# Substitutions in a nanobody against a DUF1493 family protein

The target was a DUF1493 family protein from Gammaproteobacteria: MKPMLPTDDDTNIFFDKVVFLLQDNFGYSEVMASNLVHEYYEFFRDAESCDSINVPVQDDDFFFHESARGMALRIYYYLVLKADPDPHAFMKWRASLWRSKN

The starting nanobody, numbered sequentially along its chain, was: QVQLVETGGGLVQPGGSLRLSCTASGFYIGFAGMNWVRQAPGKGLEWLSGISSLSRSTYYVDSVKGRFTISRDNAKNTLYLQMNSLQPDDTAVYFCAREDYPPGSDSPVMVYWGQGTQVTVSS

Folding the sequences together gives this model.
Amino acid sequence: MKPMLPTDDDTNIFFDKVVFLLQDNFGYSEVMASNLVHEYYEFFRDAESCDSINVPVQDDDFFFHESARGMALRIYYYLVLKADPDPHAFMKWRASLWRSKN
Amino acid sequence: QVQLVETGGGLVQPGGSLRLSCTASGFYIGFAGMNWVRQAPGKGLEWLSGISSLSRSTYYVDSVKGRFTISRDNAKNTLYLQMNSLQPDDTAVYFCAREDYPPGSDSPVMVYWGQGTQVTVSS
């Protein structure tokens, strides 16, 4: 979903699922979950912001290759935990979630 | 573990300048809305300045506009407050604080705080 371009039904359905998962898995209100999705989208499509953490811009093609659950975890990791922006650190953190489930 | 450590306080004469630093650990400062707050002796907390995570917008209370400048260096994970034209009424403990998004809230709140650094403006 592009918040500025609501006419793409497939993109809207994807980000609606992400908003739901942020609410269901992390307990955010709909308003806050929507704001987190907007903030993530705006940050990672902005070339200056991505350059500041040495990652490529995340365009719509990136979003279509990500699962809604995967995107919710990325939003939580980067914007809520504000953790190490290195992509390897994200992958390590994500892997640790399976261990914490026993 | 989220930690914020303020440094750069001290004794300065009226009209002088100081630069405060706030070094963050346990999170990347570039994803955080950050604020400076002070507490004068016997008074409550006073918000002074903030910097947003995304727009890089800066905000100031009227009493410090033109004298104080908030900035950050994401590579050093450090927030700054440049304070010029200091007056005795600026005497306070200065804190940096990180905004957070608590579950169930529609707006961010300042949850994580440093221990503060003392600024004393006196002849």

Nothing was measured at the bench; all structures and effects on binding were computed.

1. F31W left predicted affinity about the same. In the binder's CDR1, F31 lay against target F43, F44, I53, Y78, K82 and P85. Tryptophan kept those neighbours and traded a backbone hydrogen bond to target K82 for a bond to the backbone of target A83. The site apparently accepted a larger ring without rewarding it, and the starting design remained the running best.

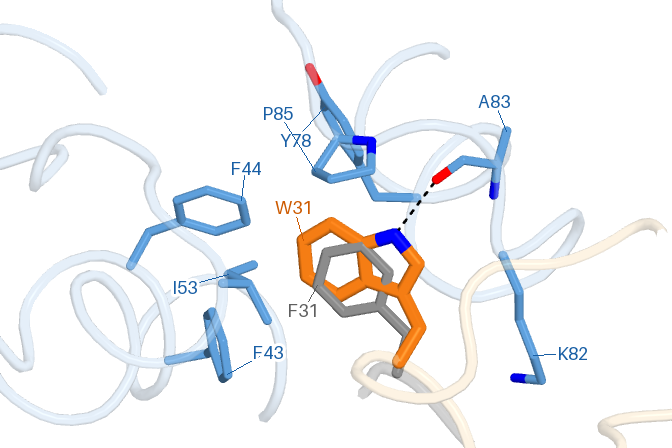
F31W among target F43, F44, I53, Y78, K82, A83 and P85, with the old side chain gray, the new one orange and target residues blue. Here and below, any dashes link polar atoms that lie close in one sampled model; a bond that most other predictions lack is treated as absent in the text.

2. G104A/P108G was predicted to diminish binding. In CDR3, G104 had made a backbone-to-backbone hydrogen bond with target G27, while P108 had no stable contact. The variant could not be placed reliably on the target. Both substitutions altered backbone freedom, so either might have disturbed the loop.

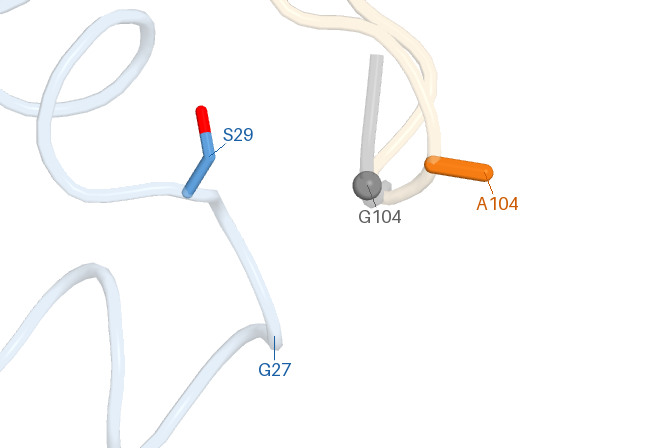
G104A beside target G27 and S29.

3. With F27Y/Y101I, predicted affinity fell. Binder F27 had rested on target K82, and Y101 had lain against target M32 and L36 while hydrogen bonding to E39. Isoleucine could not supply that bond, a plausible cost, but there was no dependable complex to inspect and the substitutions were not separated.

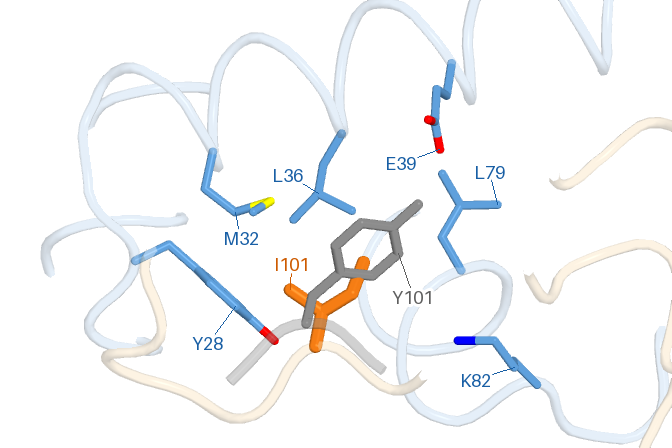
Y101I with target M32, L36 and E39 among its neighbours.

4. G104P lowered predicted affinity and left the binding geometry unresolved. Proline, with its constrained backbone and no amide hydrogen, may have been unable to meet target G27 as glycine had.

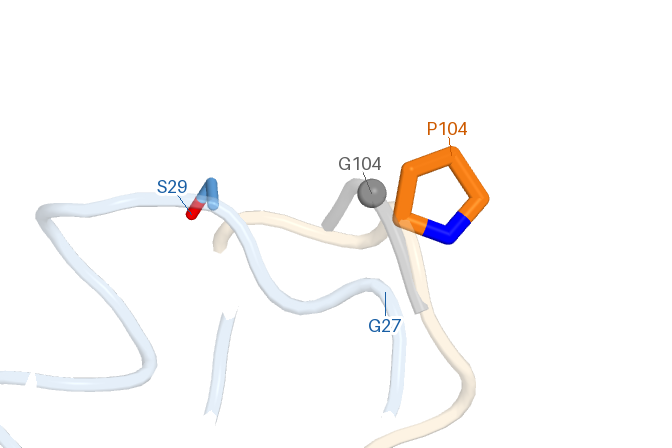
G104P near target G27 and S29.

5. P102I was predicted to boost binding and joined the running best. Both residues only grazed target Y28, so direct contact did not explain the gain. Elsewhere, binder S53 gained a hydrogen bond to target E39, and binder L54 reached target L79. Removing proline perhaps let CDR3 settle differently.

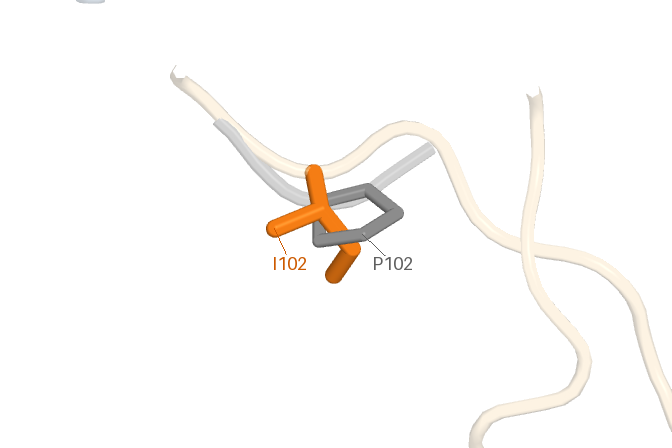
P102I, with no target residue near enough to be drawn.

6. S105T made no appreciable difference to predicted affinity and was not kept. Either residue bonded to target S29 through its own backbone, which probably made the extra methyl irrelevant. The bond from binder S53 to target E39 disappeared without evident cost.

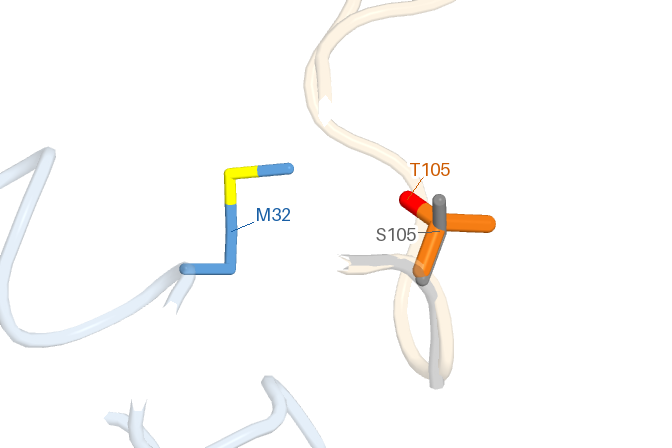
S105T near target M32.

7. P108Y was predicted to diminish binding. Proline had only brushed target M32, whereas tyrosine hydrogen bonded to target E39, and binder F31 picked up contact with target F44. However, binder S53 lost its bond to E39, and binder P103 came away from target G27. The new bond may have come at the expense of the loop's fit.

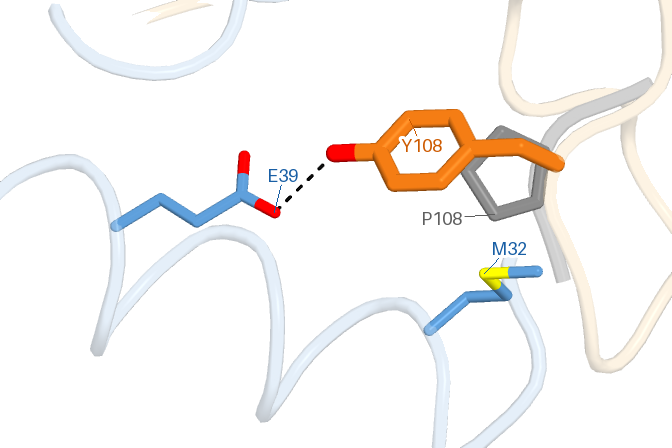
P108Y beside target M32 and E39.

8. After I102P/G104A, predicted affinity fell sharply, and no convincing complex emerged. In the running best, I102 had skimmed target Y28, and G104 had lightly touched target G27, Y28 and S29. The pair undid the gain of trial 5, and alanine may have further restricted the loop.

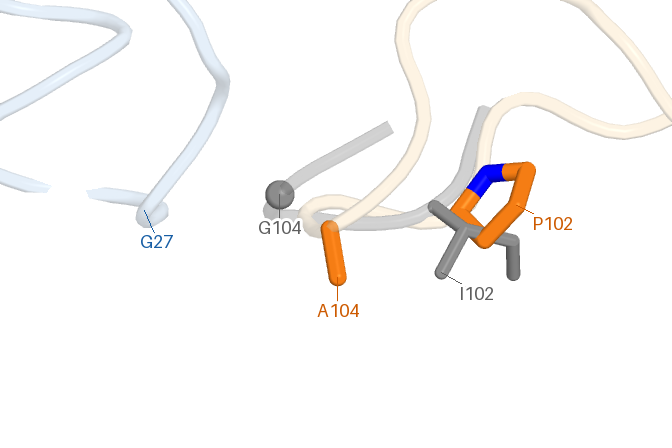
I102P/G104A with target G27.

9. F27W/L54I/G104T held predicted affinity roughly level, leaving the running best unchanged. Binder W27 still covered target K82, I54 kept target E39 and F43 but lost L79, and T104 had no lasting contact. Other contacts shifted both ways: binder N74 gained a hydrogen bond to target S52, for example, while binder S105 lost its bond to target S29. In this combination, at least, glycine at 104 was dispensable.

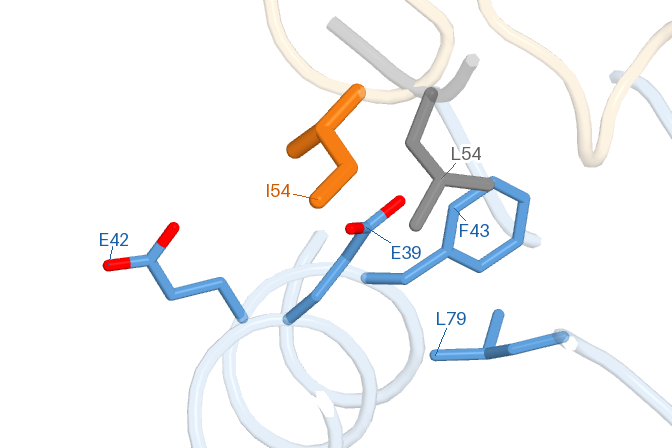
L54I near target E39, E42, F43 and L79.

10. Y28L/Y101F/P108N was predicted to diminish binding greatly, with no reliable placement on the target. Binder Y28 had rested against target I53 and P85, and P108 had made little contact. Phenylalanine at 101 lacked the hydroxyl for bonding to target E39. Losing a ring, a hydrogen bond or loop rigidity could each have contributed.

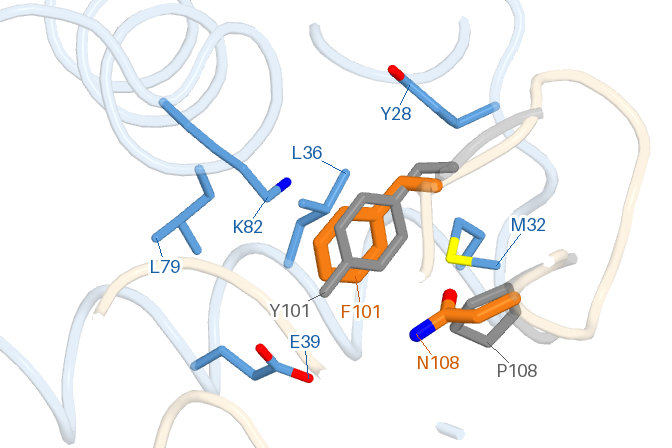
Y101F/P108N with target residues including M32, L36 and E39.

11. With S105L, predicted affinity scarcely moved, and serine stayed. The backbone hydrogen bond to target S29 survived, as it had with threonine, again suggesting that the side chain mattered little.

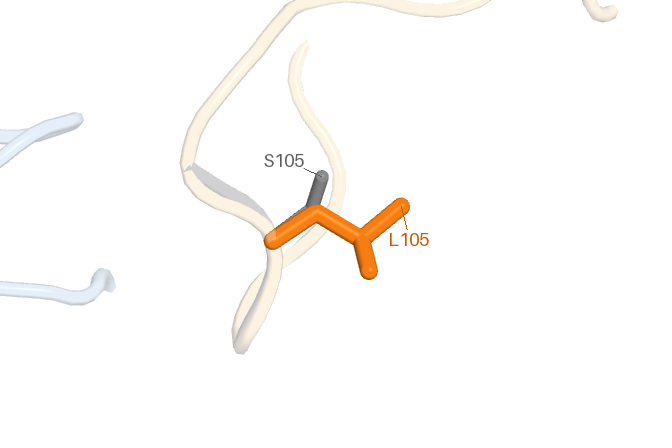
S105L, with no target residue close enough to show.

12. F31R/P103Q brought a steep fall in predicted affinity, and the complex could not be modelled with confidence. Binder F31 had occupied the largely nonpolar patch around target F43, I53 and Y78, while P103 had leaned on target G27 and Y28. A positive charge in that patch, beside target K82, seemed a poor match, although the lost proline may also have counted.

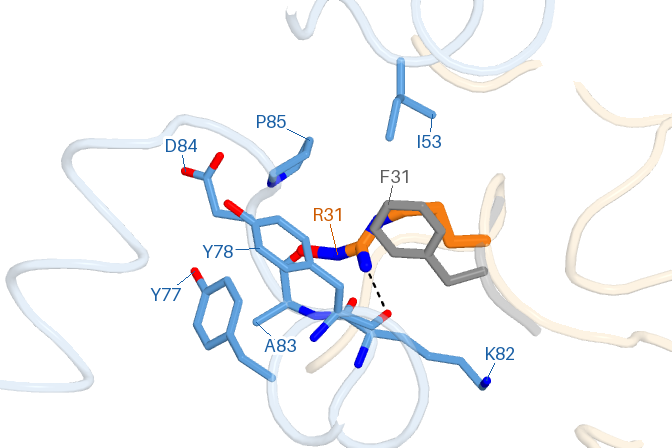
F31R among target residues including I53, Y78, K82 and P85.

13. R98Q was predicted to diminish binding severely. Binder R98 had lain against target K82, and the variant had no trustworthy bound structure. Since both original residues were positive, charge attraction between them was no explanation. Arginine's long side chain may instead have supplied packing or supported the base of CDR3.

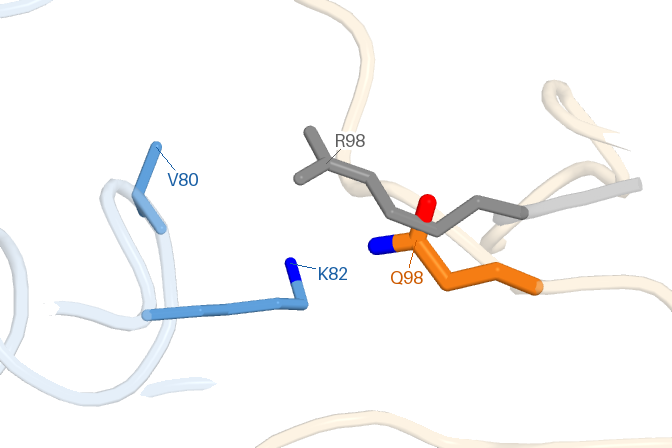
R98Q beside target V80 and K82.

14. With I102P/D106G, predicted affinity fell a long way, and the binder's position became uncertain. D106 had hydrogen bonded to target S29 and touched target V31, and glycine left no side chain for those contacts. Its effect was mixed with that of undoing the favourable substitution at 102.

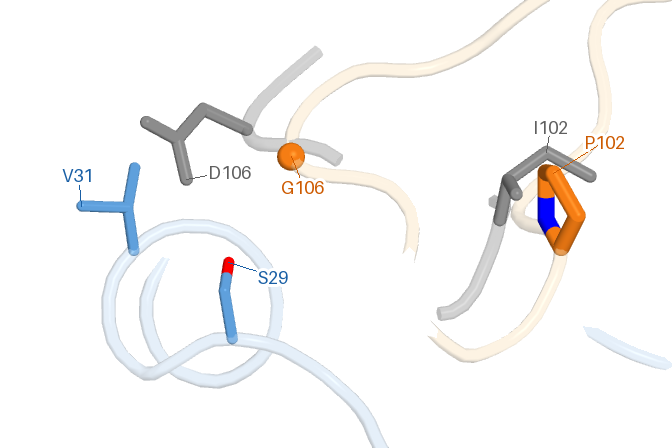
I102P/D106G with target S29 and V31.

15. Y28F/Y101R raised predicted affinity, and both substitutions entered the running best. Binder F28 preserved the contacts with target I53 and P85 and the backbone bond with K82, so these needed no hydroxyl. R101 still lay along target M32 and L36 but now formed a salt bridge with E39. That pairing may have outweighed the like charge of nearby target K82 and the loss of binder F31's backbone bond to it, though neither substitution was tested alone.

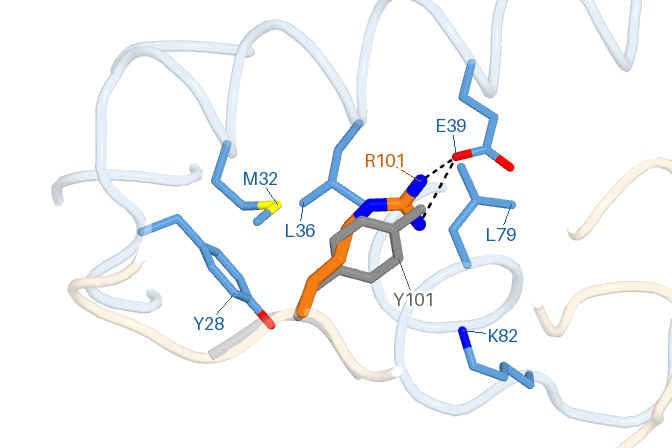
Y101R with target M32, L36, E39 and K82 among its neighbours.

16. E99I/R101H/V109A was predicted to boost binding and became the running best. Binder H101 retained target M32 and L36 and hydrogen bonded to E39, giving up the salt bridge but also the close like charge with target K82. Position 99 still only grazed K82, position 109 still lacked a steady contact, and binder S53 lost its bond to E39. Relief of repulsion was one possible cause, and a change within the loop another.

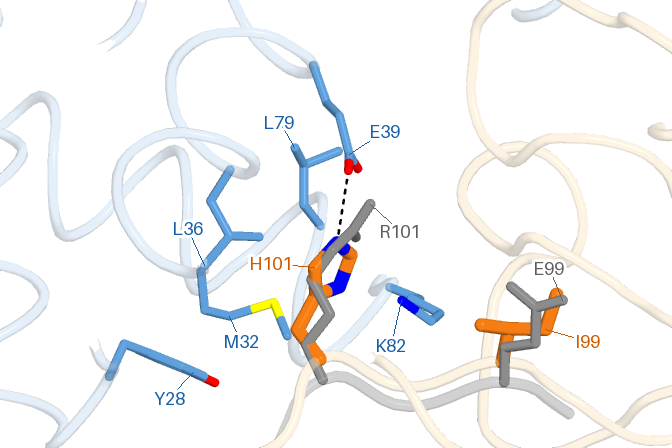
E99I/R101H near target residues including M32, L36, E39 and K82.

17. Following H101Y/I102P/A109V, predicted affinity fell markedly. Binder Y101 kept target M32 and the bond to E39 but lost L36, while P102 and V109 made little or no contact. Binder P103 also parted from target G27, and binder D106 from target V31. Because tyrosine had reached L36 in the starting design, this suggested a poorer fit of the loop as a whole.

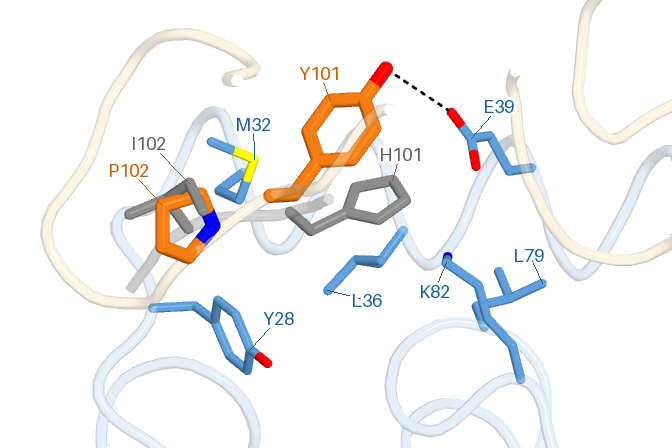
H101Y/I102P with target residues including Y28, M32, L36 and E39.

18. F31L/R56Y/D106F was predicted to diminish binding. The smaller L31 kept target F43, Y78 and K82 but lost F44, I53 and P85. In CDR2, Y56 forfeited arginine's salt bridge with target E48. Binder F106 touched target S29 and V31 without aspartate's hydrogen bond. Any of these losses could have mattered, and a new bond from binder N74 to the backbone of target S52 evidently did not compensate.

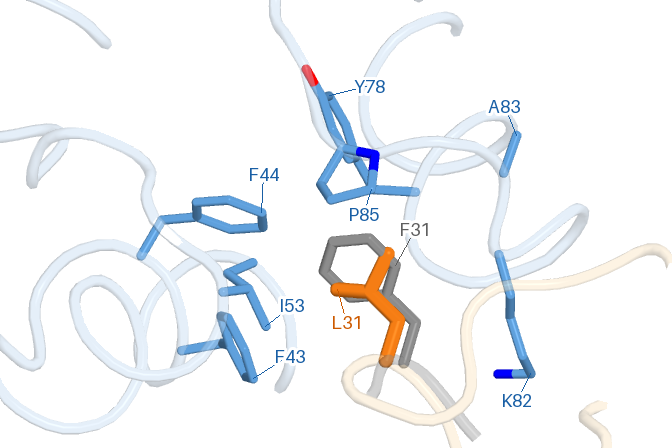
F31L among target F43, F44, I53, Y78, K82, A83 and P85.

19. A32Q/R56N caused a large fall in predicted affinity and yielded no credible bound arrangement. Binder A32 had sat against target K82, where glutamine may have been too bulky, and asparagine at 56 could not form the salt bridge with target E48. The trial did not distinguish these explanations.

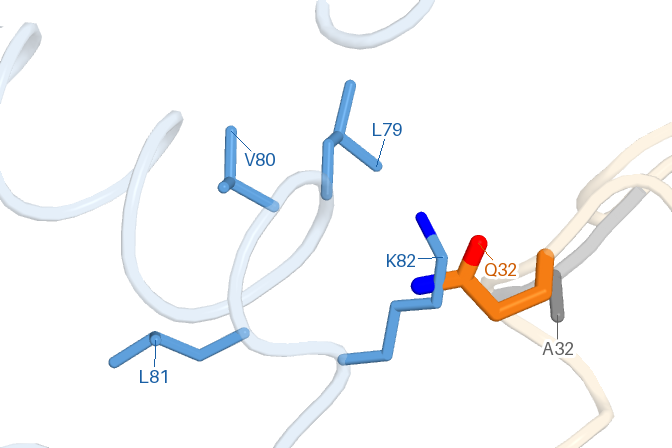
A32Q laid onto the earlier design's pose, beside target L79, V80, L81 and K82.

The best design overall came from trial 16 and carried Y28F/E99I/Y101H/P102I/V109A. Its predicted binding was far better than that of the starting nanobody, and its interface was modelled with moderate confidence.

Its sequence was: QVQLVETGGGLVQPGGSLRLSCTASGFFIGFAGMNWVRQAPGKGLEWLSGISSLSRSTYYVDSVKGRFTISRDNAKNTLYLQMNSLQPDDTAVYFCARIDHIPGSDSPAMVYWGQGTQVTVSS

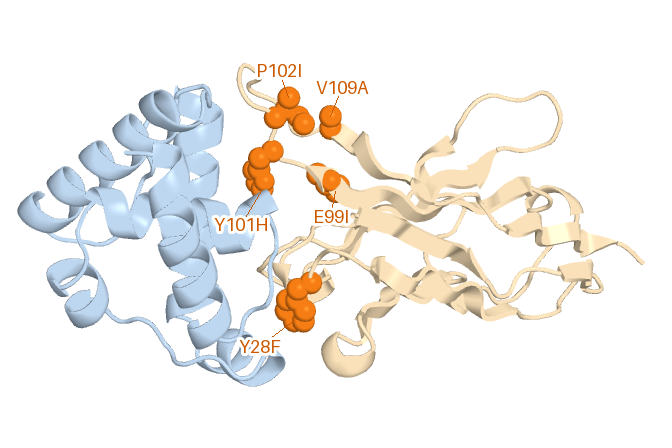
The final complex, with the target pale blue, the binder pale orange and side chains that differ from the start as orange spheres.

Against this target, the predictions favoured an aromatic CDR1. Phenylalanine or tryptophan at binder position 31 covered the patch around target F43, F44, I53 and Y78, while binder F28 met target I53 and P85. Binder F27, the small A32 and R98 gathered around target K82. In CDR2, they favoured keeping an aliphatic residue at 54 against target F43 and arginine at 56 opposite target E48.

In CDR3, the favoured residue at 101 could both lie against target M32 and L36 and donate a hydrogen bond to E39. The best combination used histidine, accompanied by I99 and A109, whose separate contributions remained unknown. Isoleucine was preferred to proline at 102 despite scant contact. Binder residues 103 to 106 followed target G27, Y28, S29 and V31, with position 105 tolerating different side chains.

The clearest things to avoid, each predicted to be unfavourable on its own, were glutamine at 98, proline at 102 or 104, and tyrosine at 108. With less certainty, because they came in combinations, the predictions also disfavoured nonaromatic residues at 28 or 31, extra bulk at 32, a side chain unable to hydrogen bond at 101, and the loss of binder R56 or D106.